# Nanobody substitutions against an ArsR family regulator

The target is an ArsR family transcriptional regulator from the TACK group.

Target sequence: MRIENMEERWIIRPLHNFLYQLIKNLISKKRVKGMADFITLDEIVHEIRESRLEIDIDEILSNLLKLEAWEYINVTNNGATLEIRLEEGA

Starting nanobody, numbered sequentially along the chain: QVQLVESGGGLVQAGGSLRLSCAASGFTYRIASMAWYRQAPGKEREWVAAIYISFGLIRYADSVKGRFTISRDNAKNTVYLQMNSLKPEDTAVYYCNVIVGRRTRPPDDYWGQGTQVTVSA

The predicted pose of the binder on its target:
Amino acid sequence: MRIENMEERWIIRPLHNFLYQLIKNLISKKRVKGMADFITLDEIVHEIRESRLEIDIDEILSNLLKLEAWEYINVTNNGATLEIRLEEGA
Amino acid sequence: QVQLVESGGGLVQAGGSLRLSCAASGFTYRIASMAWYRQAPGKEREWVAAIYISFGLIRYADSVKGRFTISRDNAKNTVYLQMNSLKPEDTAVYYCNVIVGRRTRPPDDYWGQGTQVTVSA
């Protein structure tokens, strides 16, 4: 994928939709491997950085908040990180 | 009938301090986050600080860490921004932002009208 400026690519689609699809994909991969069925904020940040996307963490957190408020995800703070799970019935 | 009213802006010399307030009223749903943004002339609005209430997190933009403190008065639904060691670069209109949680429709961002902060050399 040629990314002249990554800002232009994801301006066309809302960031919360992108994050929701990313979360579903990452949890699905863990489920196939028989691992935990949640991901962490650090894993989301890592994947975004590995994809060479420049999305500030404040934008990530704000859009995770929207997804939680819409009950697509459940977010828990375990004191060290945020754990993200898909909400049943989403 | 939802209102966000910012106050506490003004003119201050570099090195000085100001405390901004944002009073939130008319909300019928739980407030999920309270945040401050700013916009200098000719620039895009930028995030400054936020309380992510649902996540139990407080975060700051790198440019204000150590100088600004965001805090909240739960009883009054009021968010504050204590701004210390102000620099001319902090000159901007400061906006309060609130996100509320609603299961049956998308959460809305609510914005205040802004308060001017001017930091002179």
């Amino acid at each position: 994928m040629r990314i002249e400026n990554m800002e232009e690519r994801w301006i066309i689609r809302p960031l919360h939709n992108f994050l929701y699809q990313l979360i579903k994909n990452l949890i699905s991969k863990k489920r196939v491997k028989g691992m935990a069925d949640f991901i962490t904020l650090d894993e989301i940040v890592h994947e975004i950085r590995e994809s060479r996307l420049e999305i500030d963490i404040d934008e990530i957190l704000s859009n995770l908040l929207k997804l939680e408020a819409w009950e697509y995800i459940n977010v828990t703070n375990n004191g060290a990180t945020l754990e993200i799970r898909l909400e049943e019935g989403a | 009938q939802v209102q966000l009213v910012e106050s506490g802006g003004g003119l201050v010399q570099a090195g000085g301090s100001l405390r901004l307030s944002c009073a939130a009223s008319g909300f019928t749903y739980r407030i999920a986050s309270m945040a401050w943004y700013r916009q200098a002339p000719g620039k895009e609005r930028e995030w400054v600080a936020a309380i992510y209430i649902s996540f139990g997190l407080i975060r700051y933009a790198d440019s204000v860490k150590g100088r600004f403190t965001i805090s909240r008065d739960n009883a009054k639904n009021t968010v504050y921004l204590q701004m210390n060691s102000l620099k001319p670069e902090d000159t901007a209109v400061y906006y309060c932002n609130v996100i509320v949680g609603r299961r049956t429709r998308p959460p809305d961002d609510y914005w205040g009208q802004g308060t001017q902060v001017t930091v002179s050399a």

All structures and outcomes described here are computed predictions, not experimental measurements.

## CDR3 and CDR1

Step 1 changes the nanobody's R to Y at position 103 and D to V at position 109. Predicted affinity is far lower than for the starting design, which remains the reference. R103 and D109 form salt bridges with target E71 and K66, respectively. The pair removes both charges and leaves no reliable pose, so neither loss can be singled out.

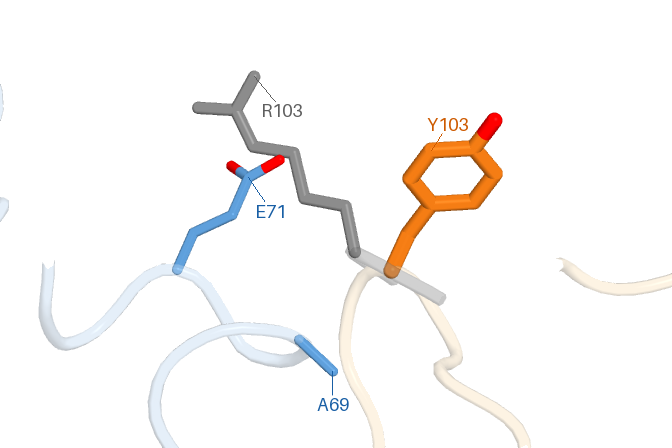
R to Y at position 103 near target A69 and E71, with the old side chain gray, the new one orange and target residues blue. These views use one predicted model apiece and draw its polar contacts as dashes; the text goes by what most predictions agree on, which may be fewer bonds.

Step 2, A to L at position 32 with S to G at position 33, is predicted to improve binding and becomes the reference. A32 lies against target L65, whereas leucine reaches A69; position 33 only grazes L65 either way. Nanobody S54 gains a hydrogen bond to target E68, while R103 loses its salt bridge, suggesting that this bridge is dispensable. The benefit cannot be assigned to either substitution alone.

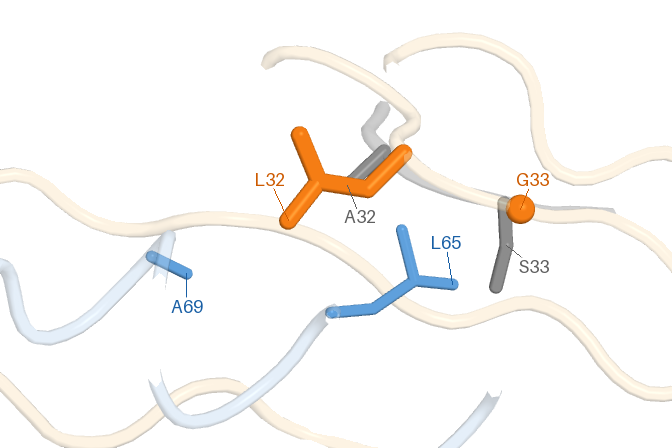
A to L at position 32 and S to G at position 33, with target L65 and A69.

## CDR2 and the surface around target L61

Step 3 combines Y to Q at position 52 with L to P at position 57. This variant is predicted to bind much more weakly and has no dependable pose. In the reference, Y52 covers target L61 and L65, and L57 also meets L61. Glutamine offers less nonpolar surface and proline constrains the backbone, so either could be responsible.

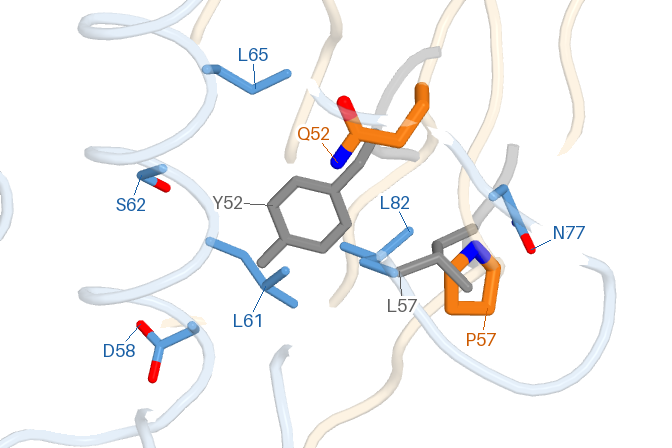
Y to Q at position 52 and L to P at position 57, overlaid on the earlier pose near target D58, L61 and L65.

In step 4, Y to I at position 52 and I to E at position 99 sharply lower predicted affinity. No convincing pose remains. Isoleucine is hydrophobic but lacks the broad ring that spans target L61 and L65, while glutamate puts a charge where I99 rests against target S62. Their effects are not separated.

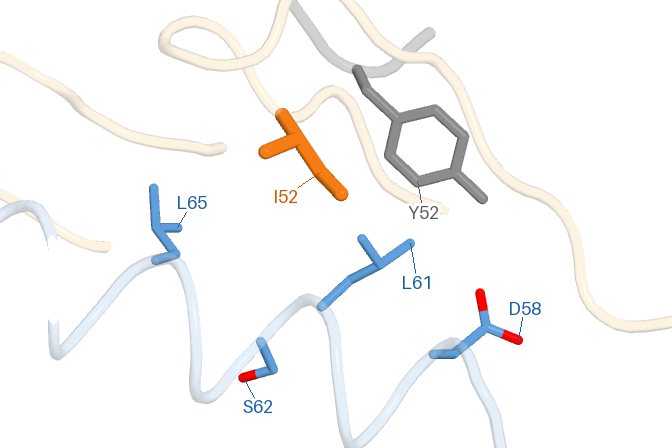
Y to I at position 52, with target D58, L61, S62 and L65.

Step 5 introduces F to L at position 55 and I to L at position 99, and is predicted to impair binding severely. The pose again becomes uncertain. F55 sits among target L61, L64, L65, V75 and L82, with its backbone hydrogen-bonded to N77. A smaller leucine may underfill this hydrophobic site, although the altered branching at 99 could also matter.

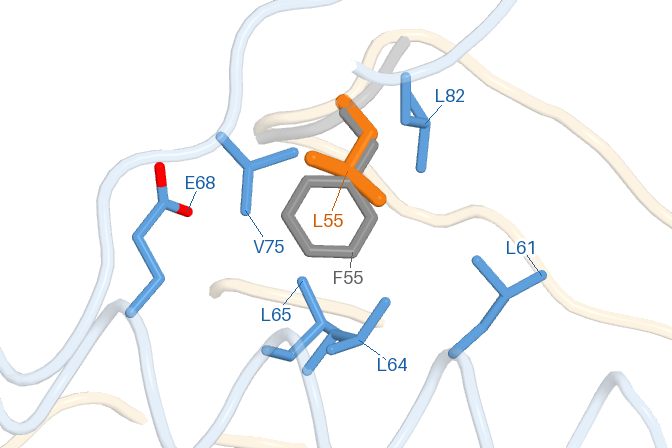
F to L at position 55, overlaid on the earlier pose among target L61, L64, L65, V75 and L82.

## Loop positions near target A69, W70 and N77

With T to W at position 104 and P to I at position 107, step 6 has lower predicted affinity, so the step 2 design stays the reference. T104 only brushes target W70, while P107 lies against K66 and W70. Neither replacement keeps a stable contact. Proline's rigid ring may help shape CDR3, but the bulky tryptophan is another possible cause.

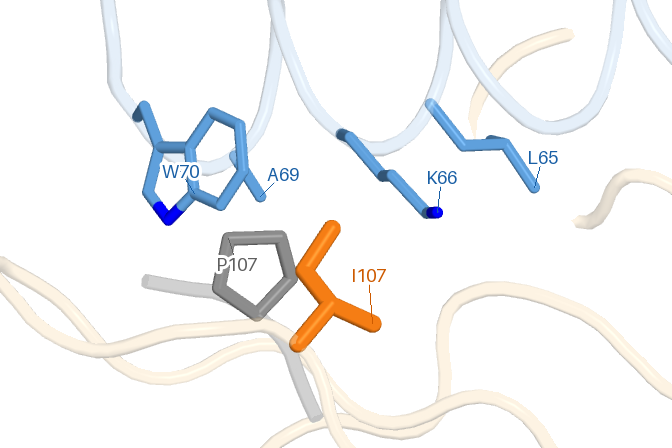
P to I at position 107, with target K66, A69 and W70.

Step 7 makes a single substitution, G to L at position 101. The variant is predicted to bind more tightly and is carried forward. Glycine scarcely reaches target A69, whereas leucine packs against it, and nanobody I99 gains contact with target K66. Added nonpolar surface against the small alanine plausibly explains the gain.

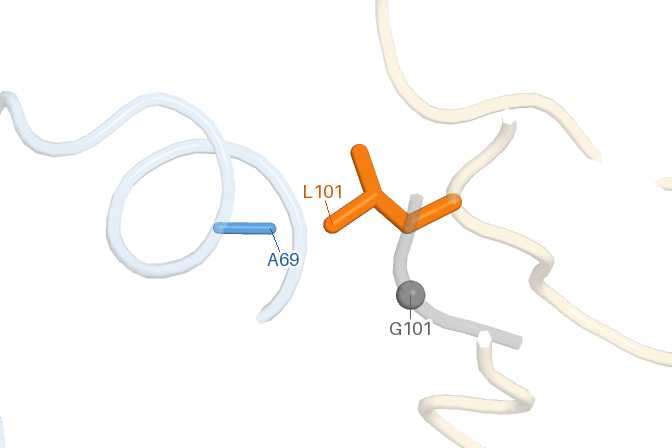
G to L at position 101, beside target A69.

Step 8 pairs G to N at position 56 with T to G at position 104. Predicted affinity is higher, making this the new reference. Position 56 goes from a marginal contact with target N77 to a backbone hydrogen bond, while 104 has no persistent contact before or after. The new bond may help, though glycine at 104 could also relax the loop.

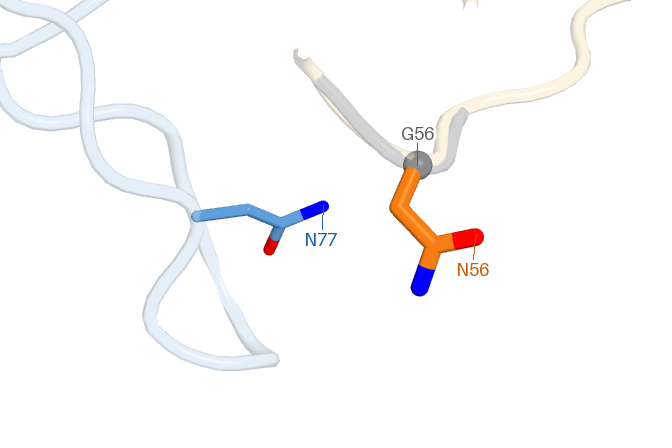
G to N at position 56, beside target N77.

## Positions facing target L61 through W70

Step 9, L to M at position 32 and L to Q at position 57, is predicted to impair binding greatly. Methionine preserves the contact with target A69, but Q57 meets L82 instead of L61, and nanobody R59 shifts from target I57 to L61. A polar amide may suit this hydrophobic patch poorly, though it is not tested alone.

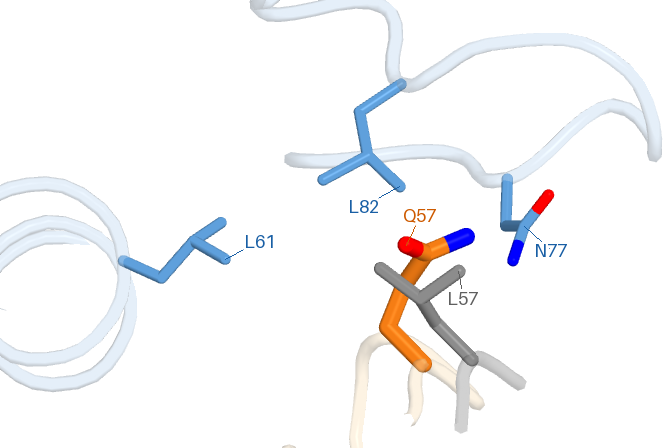
L to Q at position 57, with target L61, N77 and L82.

In step 10, L to K at position 32 accompanies I to T at position 99, and predicted affinity is much lower. K32 keeps the contact with target A69, adds L65 and forms a salt bridge with E68. T99 trades target S62 and K66 for L65. Nanobody Y52 loses L65, while F55 gains E68. The new salt bridge apparently cannot offset the rearranged packing or the cost of partly burying polar groups.

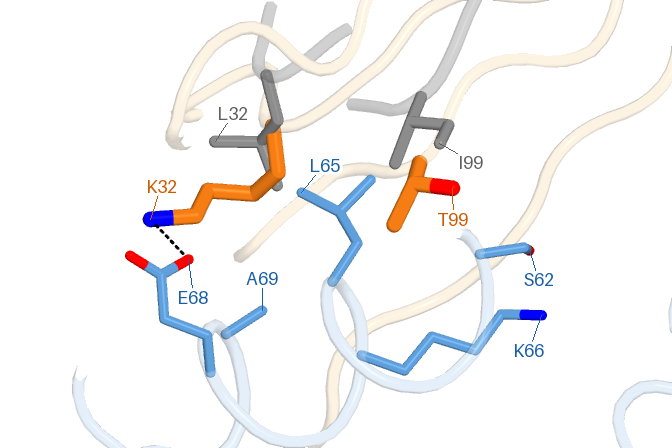
L to K at position 32 and I to T at position 99, with target S62, L65, K66, E68 and A69.

Step 11 changes P to I at position 107 and D to S at position 109. The result is predicted to bind more weakly. Here isoleucine retains proline's contacts with target K66, A69 and W70, and nanobody F55 gains E68, but serine loses the salt bridge to K66. That loss is the most visible explanation, although step 6 also replaces this proline and fares worse.

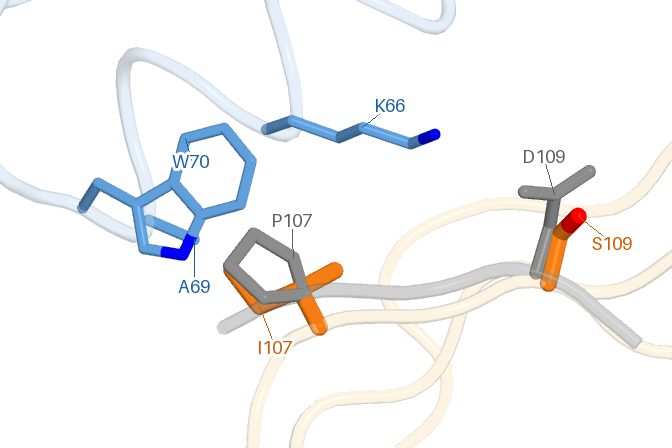
P to I at position 107 and D to S at position 109, with target K66, A69 and W70.

Step 12, I to H at position 99 alone, is predicted to impair binding. Histidine makes only glancing contact with target S62 and K66, where isoleucine packs, and nanobody D109 loses its salt bridge. Isoleucine may therefore both fill this space and help position K66 for the aspartate.

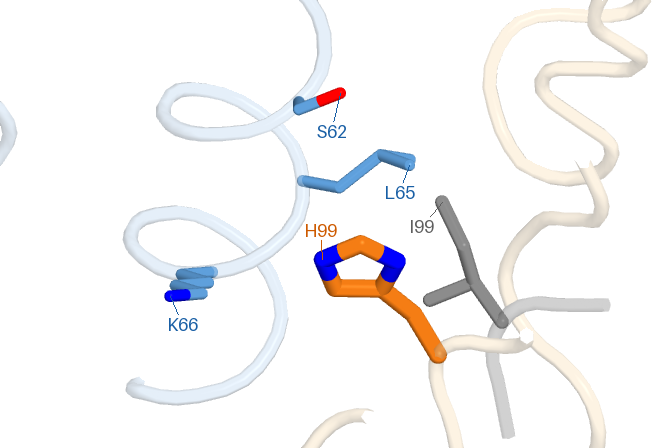
I to H at position 99, with target S62, L65 and K66.

## Side chains of CDR2 and CDR3

For step 13, L to F at position 57 with R to N at position 105, predicted affinity is far lower. Phenylalanine still meets target L61, and neither residue at 105 holds a steady contact. The contacts do not explain the drop.

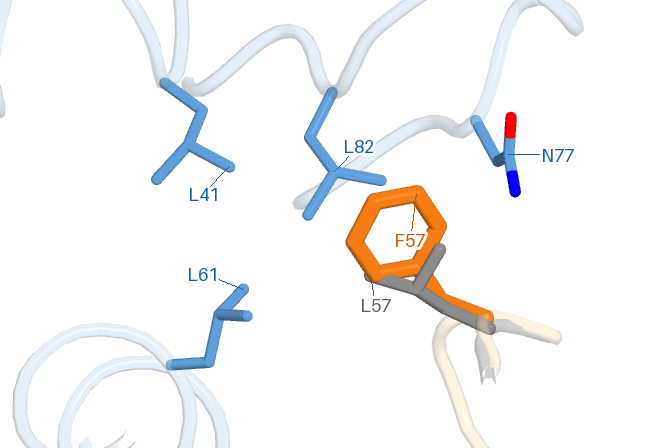
L to F at position 57, with target L41, L61, N77 and L82.

Step 14 substitutes R to K at position 105, leaving predicted affinity essentially unchanged; the reference stays. Neither side chain engages the target consistently. Because lysine keeps the positive charge, this result does not establish that asparagine is harmless in step 13.

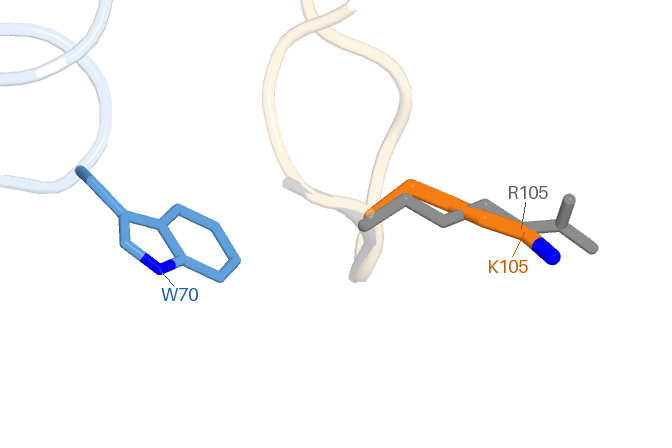
R to K at position 105, near target W70.

Step 15, Y to K at position 52, is predicted to bind far more weakly. Lysine still touches target L61 and L65 and adds a salt bridge to D58 and a hydrogen bond to S62, while nanobody R59 loses target I57. Together with steps 3 and 4, this suggests that the aromatic ring's coverage of the leucines is worth more than extra polar bonds.

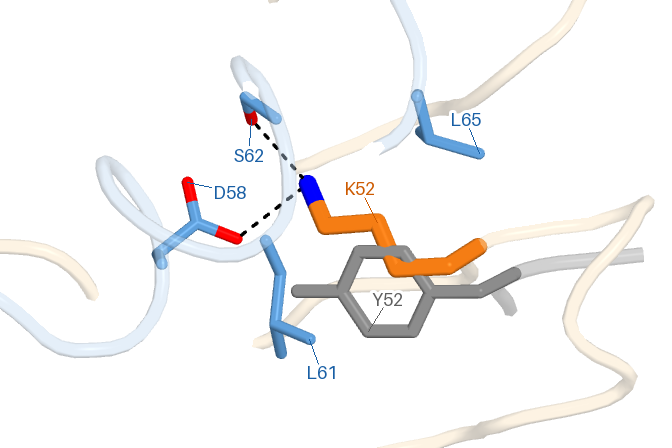
Y to K at position 52, with target D58, L61, S62 and L65.

Step 16 combines L to I at position 101 with D to S at position 109. Predicted affinity is much lower, and no reliable pose emerges. In the current reference, L101 only skims target A69, while D109 pairs with K66. Step 11 retains a pose with the same serine, so isoleucine's branching close to the backbone may add to the damage.

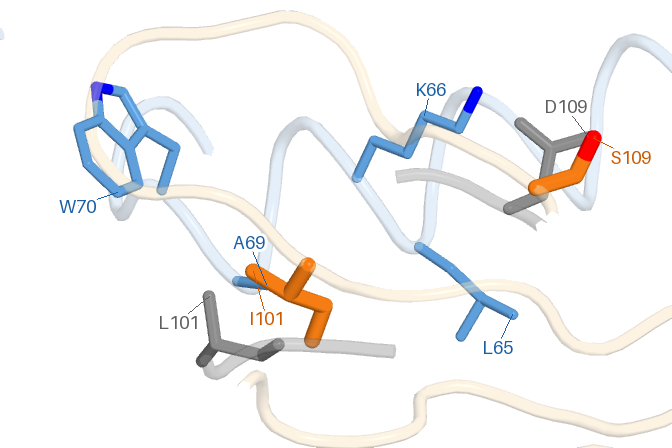
L to I at position 101 and D to S at position 109, overlaid on the earlier pose near target K66, A69 and W70.

## The final design and the target's preferences

The step 8 design is the best overall, with a confidently modelled interface and far higher predicted affinity than the start. It carries L32, G33, N56, L101 and G104.

Final sequence: QVQLVESGGGLVQAGGSLRLSCAASGFTYRILGMAWYRQAPGKEREWVAAIYISFNLIRYADSVKGRFTISRDNAKNTVYLQMNSLKPEDTAVYYCNVIVLRRGRPPDDYWGQGTQVTVSA

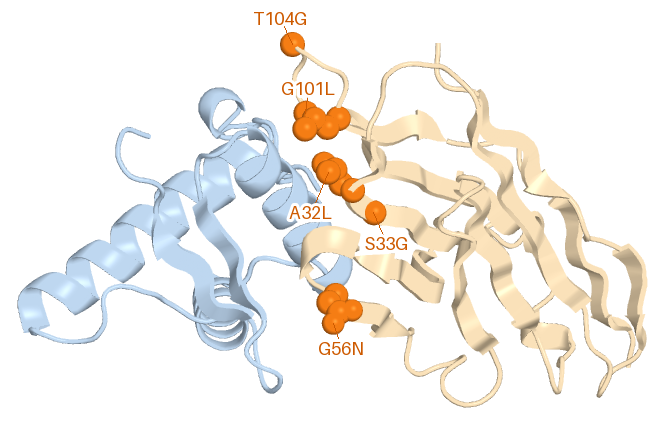
The final complex, with the target pale blue, the nanobody pale orange and side chains that differ from the start as orange spheres.

The predictions favor a hydrophobic CDR2 core: aromatic Y52 over target L61 and L65, F55 in the site lined by those leucines and L64, V75 and L82, and L57 beside L61. Around it, nanobody S54 hydrogen-bonds to target E68, and positions 55 and 56 make backbone hydrogen bonds with N77. Framework residues Y37 and W47 meet target D58, and R59 rests on target I57.

Near target A69, the predictions favor leucine at nanobody positions 32 and 101. Around target K66, they favor nonpolar I99, P107 extending to W70, and acidic D109. Position 105 accepts either arginine or lysine.

They disfavor trading hydrophobic packing for polar or charged groups, even when a new salt bridge forms, and caution against assuming that hydrophobic residues are interchangeable. The evidence is most direct for Y52, I99 and L101, each tested by a single substitution; the other interface preferences rest on paired substitutions or modelled contacts.